Editing an antibody against a Sporocytophaga RNA-binding protein

The target is an RNA-binding protein from Sporocytophaga, or possibly one domain of it: MYKKPEKIKTPTSRNSDVASLKDCIDDLINVYKLRGRLSEAEITGNWEKIMGKTISSRTEEIYFKDKKLFIKINSAPLKNELSFSKNKIIEKINEAVKSDVVSEIIFL

The starting antibody Fv, numbered sequentially along each chain, with H: marking heavy-chain residues, L: light-chain residues and no prefix the target's: VH: EVQLQQSGTVLARPGASVKMSCEASGYTFTKFDIHWLKKRPGQGLEWIGTIIPFIGVTSYNQRFKGKAKLTAVTSTSTAYMELSSLTNEDSAVYYCTRELETGENVDAFEYWGQGTTLTVSS VL: DIQMTQTTSSLSASLGDRVTISCRASQDISNYLTWYQQKPDGTVKLLIYYTSNLQSGVPSRFSGSGSGTDYSLTISNLEQEDVANYFCQQGKELPFTFGGGTKLEIK

Every structure here is modeled, and every verdict on binding is a prediction drawn from those models rather than a measurement.

What happens if we change L:leucine 94 to isoleucine, in CDR-L3?

Prediction: a gain, and this design becomes the parent. The leucine lies against Thr54, Arg58 and Leu78, whereas the isoleucine settles on Pro77 and Leu78. Branching closer to the backbone may suit that nonpolar pair of helix residues. Elsewhere, H:Thr102 and H:Asn105 form hydrogen bonds with Lys53, while H:Asp33 loses its bonds to the target's backbone.

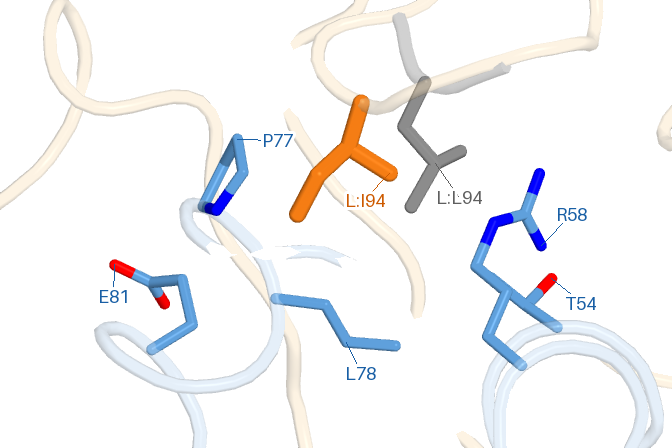
L:leucine 94 to isoleucine near Thr54, Arg58, Pro77 and Leu78, with the old side chain gray, the new one orange and target residues blue. Only one of the repeated predictions is pictured each time, with dashes for its possible hydrogen bonds; the text counts only contacts that most of the models share.

How about L:serine 30 to lysine, in CDR-L1?

Prediction: no real change, so the parent stays. Neither residue keeps steady contact with the target, which probably leaves the new charge without a partner. The backbone hydrogen bond from H:Gly56 to Lys88 disappears at no evident cost.

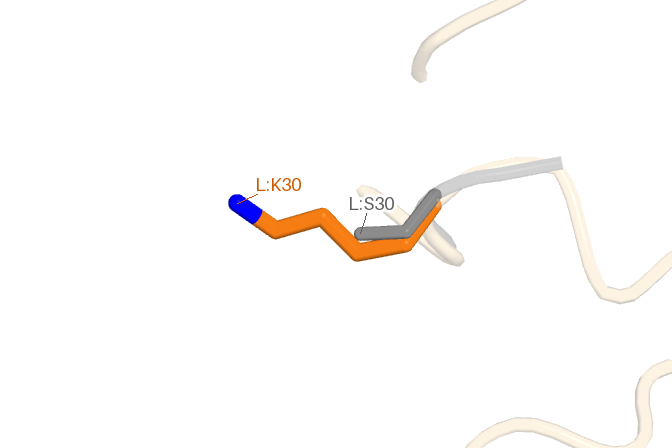
L:serine 30 to lysine, with no target residue near enough to draw.

What does L:isoleucine 94 to valine do?

Prediction: a large loss. Valine keeps the branch but is a carbon shorter. It gives up Leu78 and only brushes Thr54, Arg58, Ser75 and Pro77, suggesting that it lacks the reach for this patch. H:Tyr60 also loses its backbone hydrogen bond to Glu81.

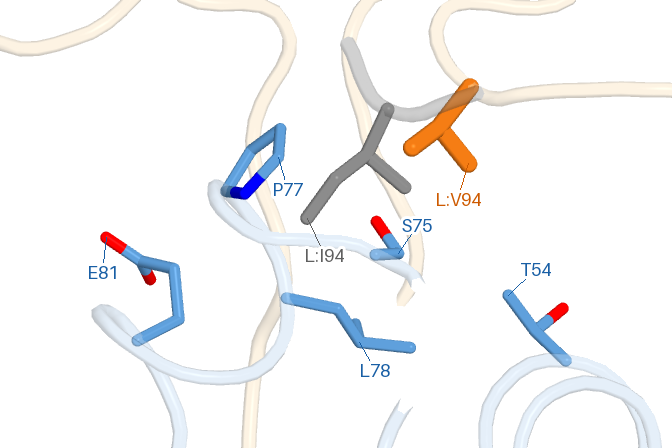
L:isoleucine 94 to valine near Thr54, Ser75, Pro77 and Leu78.

Now to CDR-H3: what follows from H:aspartate 107 to proline?

Prediction: the loss is large. The aspartate forms a hydrogen bond with Thr54 and a salt bridge with Arg58. Proline's side chain can make neither, and its ring may strain the loop. The variant cannot be placed reliably on the target, so its contacts are unknown and this explanation is tentative.

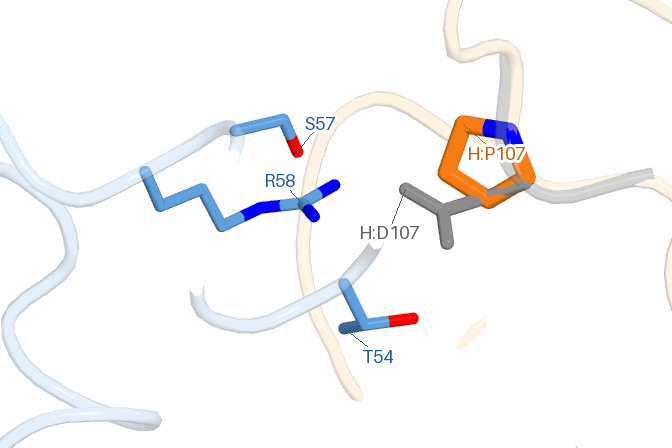
H:aspartate 107 to proline, laid onto the parent's pose near Thr54, Ser57 and Arg58.

What would you expect of L:glycine 91 to tryptophan, in CDR-L3?

Prediction: a loss. Both residues bond to Arg58 through their backbone, and the big ring adds no target contact. H:Thr102 and H:Asn105 let go of Lys53, although H:Asp33 and H:Leu100 take it up. Perhaps the added bulk disturbs the neighboring heavy-chain loop.

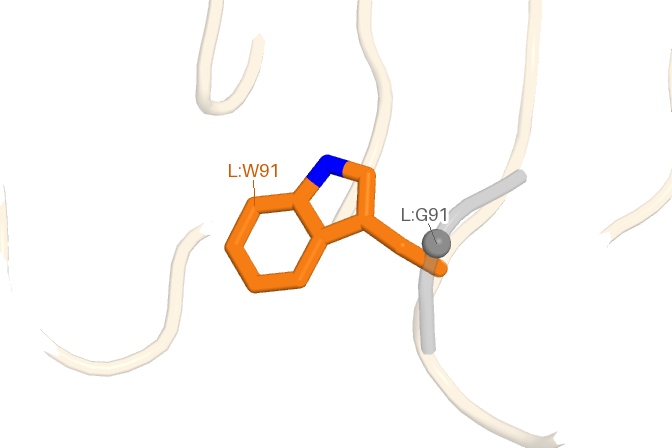
L:glycine 91 to tryptophan, with no target residue within drawing range.

And H:aspartate 107 to tyrosine?

Prediction: a large loss results. Tyrosine spreads over Lys53, Thr54, Ser57 and Arg58, hydrogen bonding to Ser57 and the target's backbone. But the salt bridge goes, H:Asn105 leaves Lys53, and L:Glu93 loses its bond to Ser75. The ring may be too big to fit without displacing its neighbors, so touching more of the target need not help.

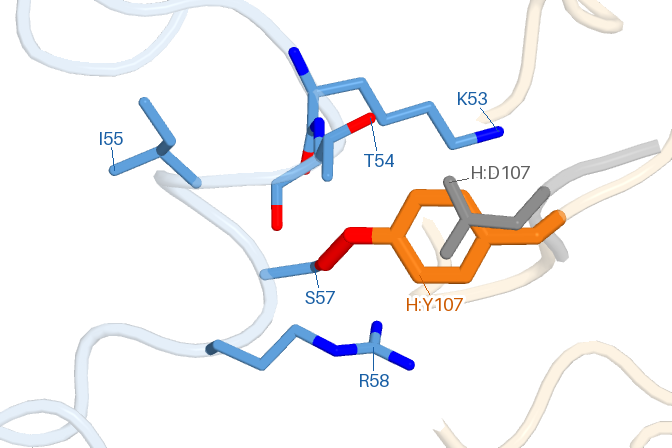
H:aspartate 107 to tyrosine near Lys53, Thr54, Ser57 and Arg58.

In CDR-H2, what comes of H:isoleucine 55 to methionine?

Prediction: this is a loss. Isoleucine rests against Met51 and Lys92. The longer, more flexible methionine leaves Met51 and meets Ile50, Lys92, Ile93 and Ala96. The pose shifts, and hydrogen bonds to Lys88, Glu81 and Lys53 are lost. Both side chains are hydrophobic, so shape is the likely difference.

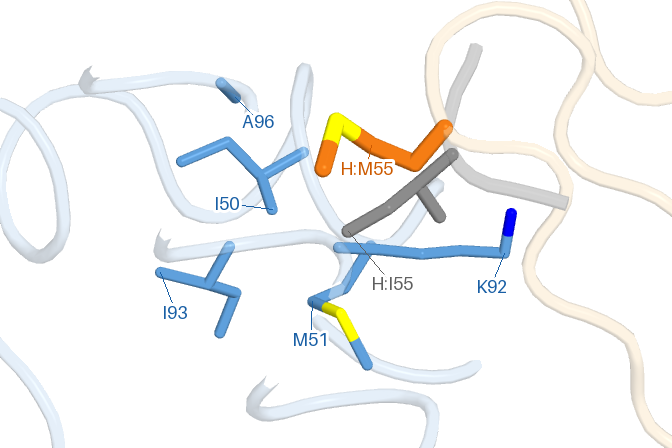
H:isoleucine 55 to methionine among the target's Ile50, Met51, Lys92, Ile93 and Ala96.

Back in CDR-L3, how does L:glutamate 93 to isoleucine fare?

Prediction: it brings a large loss. Glutamate hydrogen bonds to Ser75 and lies along Pro77. Isoleucine does neither and merely grazes Arg58, while H:Tyr60 loses its bond to Glu81. This position seems to need reach and a polar tip.

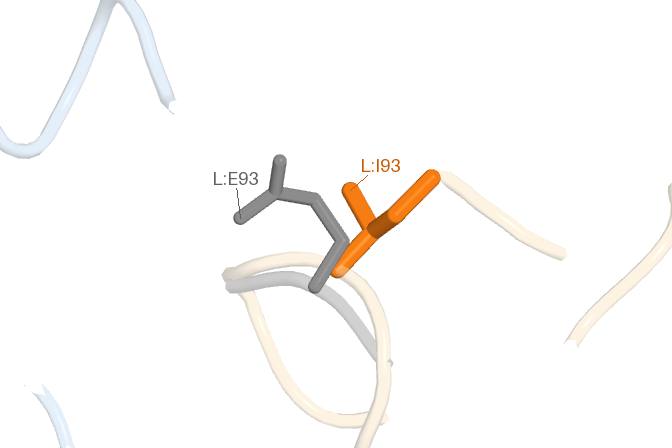
L:glutamate 93 to isoleucine, with the parent laid onto the new pose and no target residue close enough to draw.

What about L:glutamate 93 to valine?

Prediction: a large loss here too. Valine likewise abandons Ser75 and Pro77 for a faint touch on Arg58, and CDR-H3 rearranges its bonds to Lys53. Hydrophobic residues of different sizes give the same result, which points to the glutamate's missing contacts as the cause.

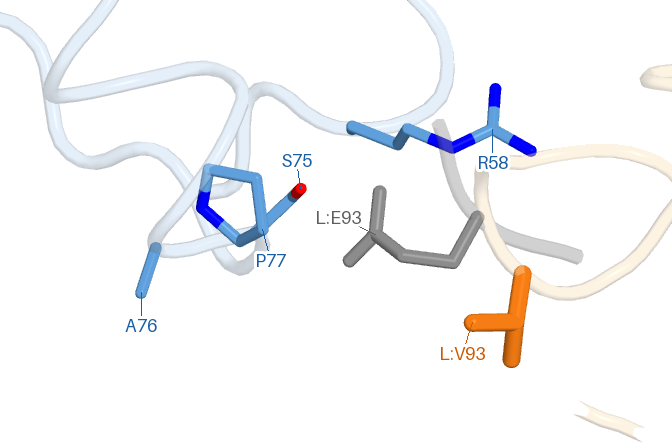
L:glutamate 93 to valine near Arg58, Ser75, Ala76 and Pro77.

Where does H:isoleucine 52 to proline, in CDR-H2, take us?

Prediction: a gain, giving a new parent that also carries L:Ile94. Proline sits against Met51 just as isoleucine does. H:Asp33 regains contact with Gly52 and bonds to the backbone of Lys53 and Thr54, while H:Gly56 releases Lys88. Since the edited residue keeps the same partner, the benefit may come from the compact ring setting the loop's shape.

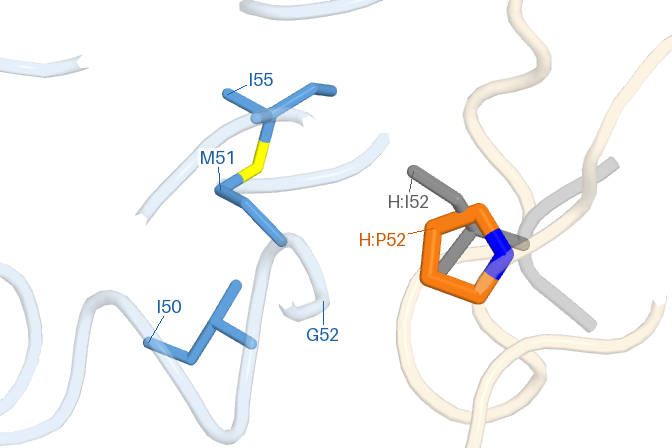
H:isoleucine 52 to proline near the target's Ile50, Met51, Gly52 and Ile55.

What is the effect of H:glutamate 99 to aspartate, in CDR-H3?

Prediction: neither gain nor loss, and the parent is kept. Glutamate lies against Lys53, which the shorter aspartate hardly reaches. H:Gly56 recovers its bond to Lys88, and H:Thr50 leaves Thr54. With the negative charge preserved, close contact here appears dispensable.

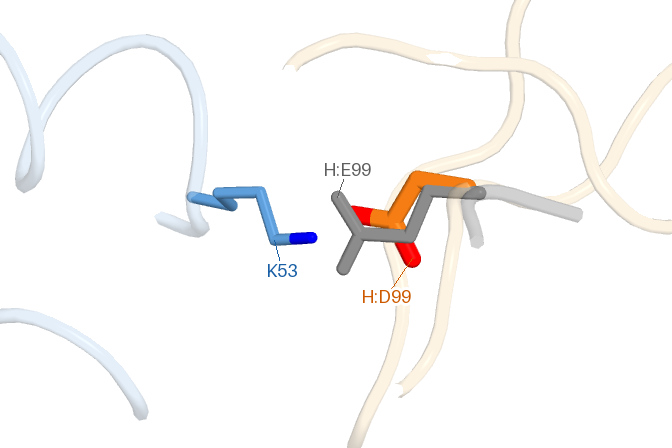
H:glutamate 99 to aspartate beside Lys53.

Suppose we take H:isoleucine 55 to asparagine: what then?

Prediction: the design takes a loss. In this parent, isoleucine spans Ile50, Met51, Lys92 and Ile93. Asparagine keeps Ile50 and Met51 and bonds to the backbone of Ile50, but drops Lys92 and Ile93. H:Tyr60 also loses its bond to Glu81. A new hydrogen bond apparently cannot replace a close fit in this largely nonpolar site.

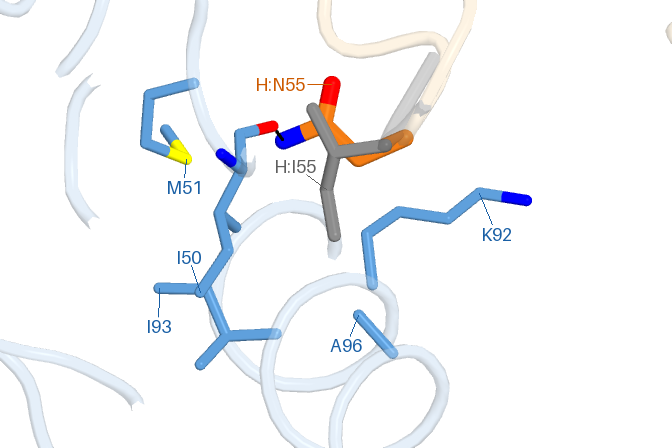
H:isoleucine 55 to asparagine among the target's Ile50, Met51, Lys92, Ile93 and Ala96.

How does H:aspartate 107 to glutamine compare?

Prediction: essentially level, leaving the parent in place. Glutamine keeps the hydrogen bond to Thr54 and lies against Thr54 and Arg58, with no salt bridge. So the charge looks optional. Set beside proline and tyrosine, this suggests that a modestly sized polar side chain is what counts.

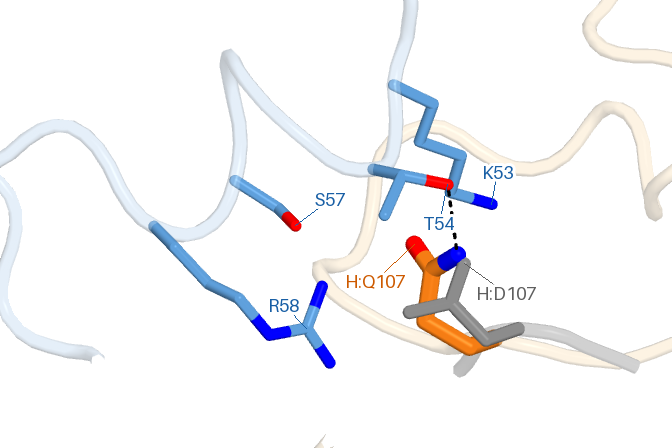
H:aspartate 107 to glutamine near Lys53, Thr54, Ser57 and Arg58.

What do we get from L:isoleucine 94 to tryptophan?

Prediction: the outcome is a large loss. Tryptophan keeps Leu78 but trades Pro77 for Thr54. H:Asp107 loses its bond to Thr54, and the backbones of L:Gly91 and L:Lys92 lose theirs to Arg58. The ring probably crowds this polar network apart.

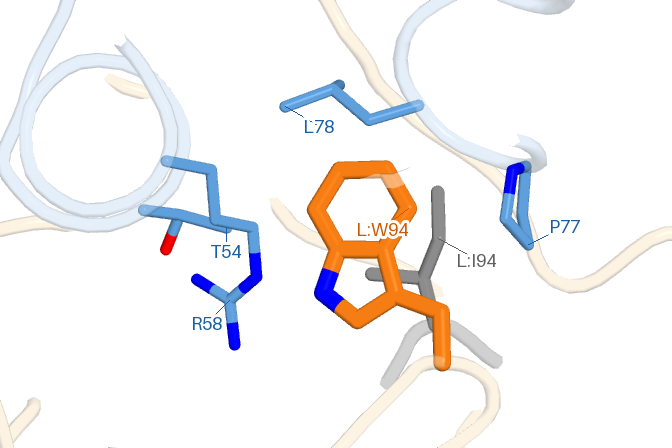
L:isoleucine 94 to tryptophan near Thr54, Arg58, Pro77 and Leu78.

What happens with H:serine 59 to tyrosine, in CDR-H2?

Prediction: a gain, and the edit joins L:Ile94 and H:Pro52 in the parent. Serine only skims the target's Ile55, Leu78, Glu81 and Leu82. Tyrosine presses against Thr54, Ile55, Leu78 and Glu81 and hydrogen bonds to Thr54, so it seems to fill space left empty between helices. H:Gly56 and H:Val57 engage Lys88. H:Asp33 loses the contacts it had regained, which suggests they are not essential.

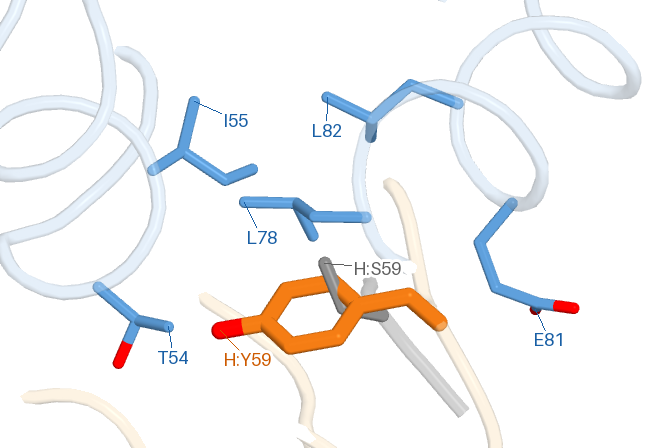
H:serine 59 to tyrosine near the target's Thr54, Ile55, Leu78, Glu81 and Leu82.

In this setting, what does L:isoleucine 94 to leucine do?

Prediction: a loss, so isoleucine stays. Restoring the original leucine keeps Leu78 but drops Pro77, and Lys53 passes from H:Thr102 and H:Asn105 back to H:Leu100 and H:Val106. These side chains are isomers, so the preference presumably lies in where they branch.

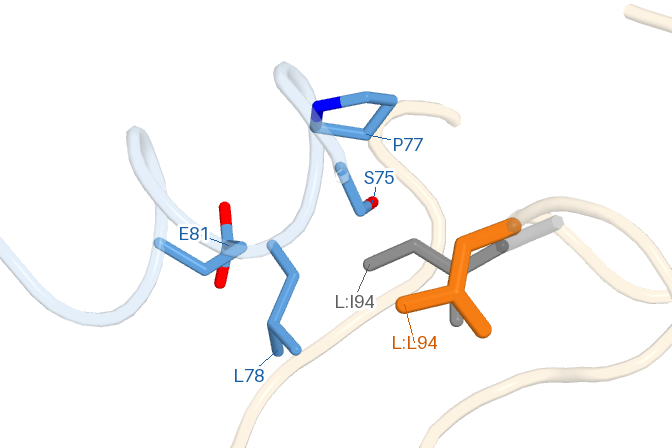
L:isoleucine 94 to leucine near Ser75, Pro77, Leu78 and Glu81.

The best design carries L:Ile94, H:Pro52 and H:Tyr59, with a confidently modeled interface and a large predicted gain over the start: VH: EVQLQQSGTVLARPGASVKMSCEASGYTFTKFDIHWLKKRPGQGLEWIGTIPPFIGVTYYNQRFKGKAKLTAVTSTSTAYMELSSLTNEDSAVYYCTRELETGENVDAFEYWGQGTTLTVSS VL: DIQMTQTTSSLSASLGDRVTISCRASQDISNYLTWYQQKPDGTVKLLIYYTSNLQSGVPSRFSGSGSGTDYSLTISNLEQEDVANYFCQQGKEIPFTFGGGTKLEIK

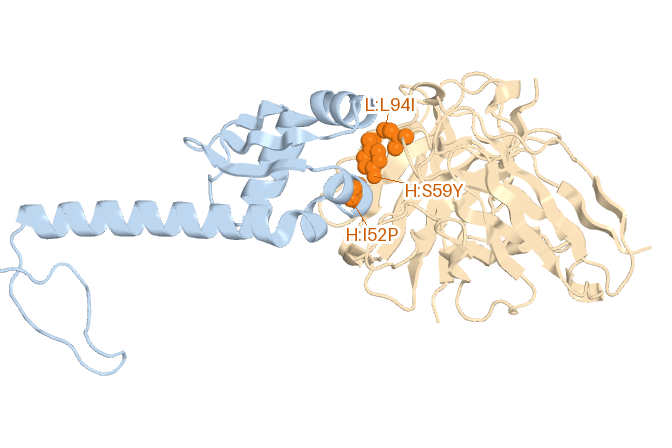
The whole final complex, with the target pale blue, the binder pale orange and the side chains that differ from the start as orange spheres.

So what does this target want from a binder? The predictions favor closely fitted hydrophobic side chains on its helices. L:Ile94 holds Pro77 and Leu78 together, as valine, leucine and tryptophan do not. H:Ile55 spans Ile50, Met51, Lys92 and Ile93, with H:Phe54 alongside and a compact, rigid H:Pro52 against Met51. Position H:59 has room for an aromatic ring with a hydroxyl that reaches Thr54.

They also favor keeping the polar contacts: a modestly sized polar residue at H:107 facing Thr54 and Arg58, glutamate at L:93 reaching Ser75, the backbones of L:Gly91 and L:Lys92 bonded to Arg58, and H:Thr102 and H:Asn105 engaging Lys53. The edits tried at L:30 and H:99 make little difference.

The predictions argue against bulky rings at L:91, L:94 and H:107, proline at H:107, branched hydrophobic residues at L:93, and methionine or asparagine at H:55. In these models, added bulk pays where it appears to fill a gap and leaves the bonds to Arg58 and Ser75 intact.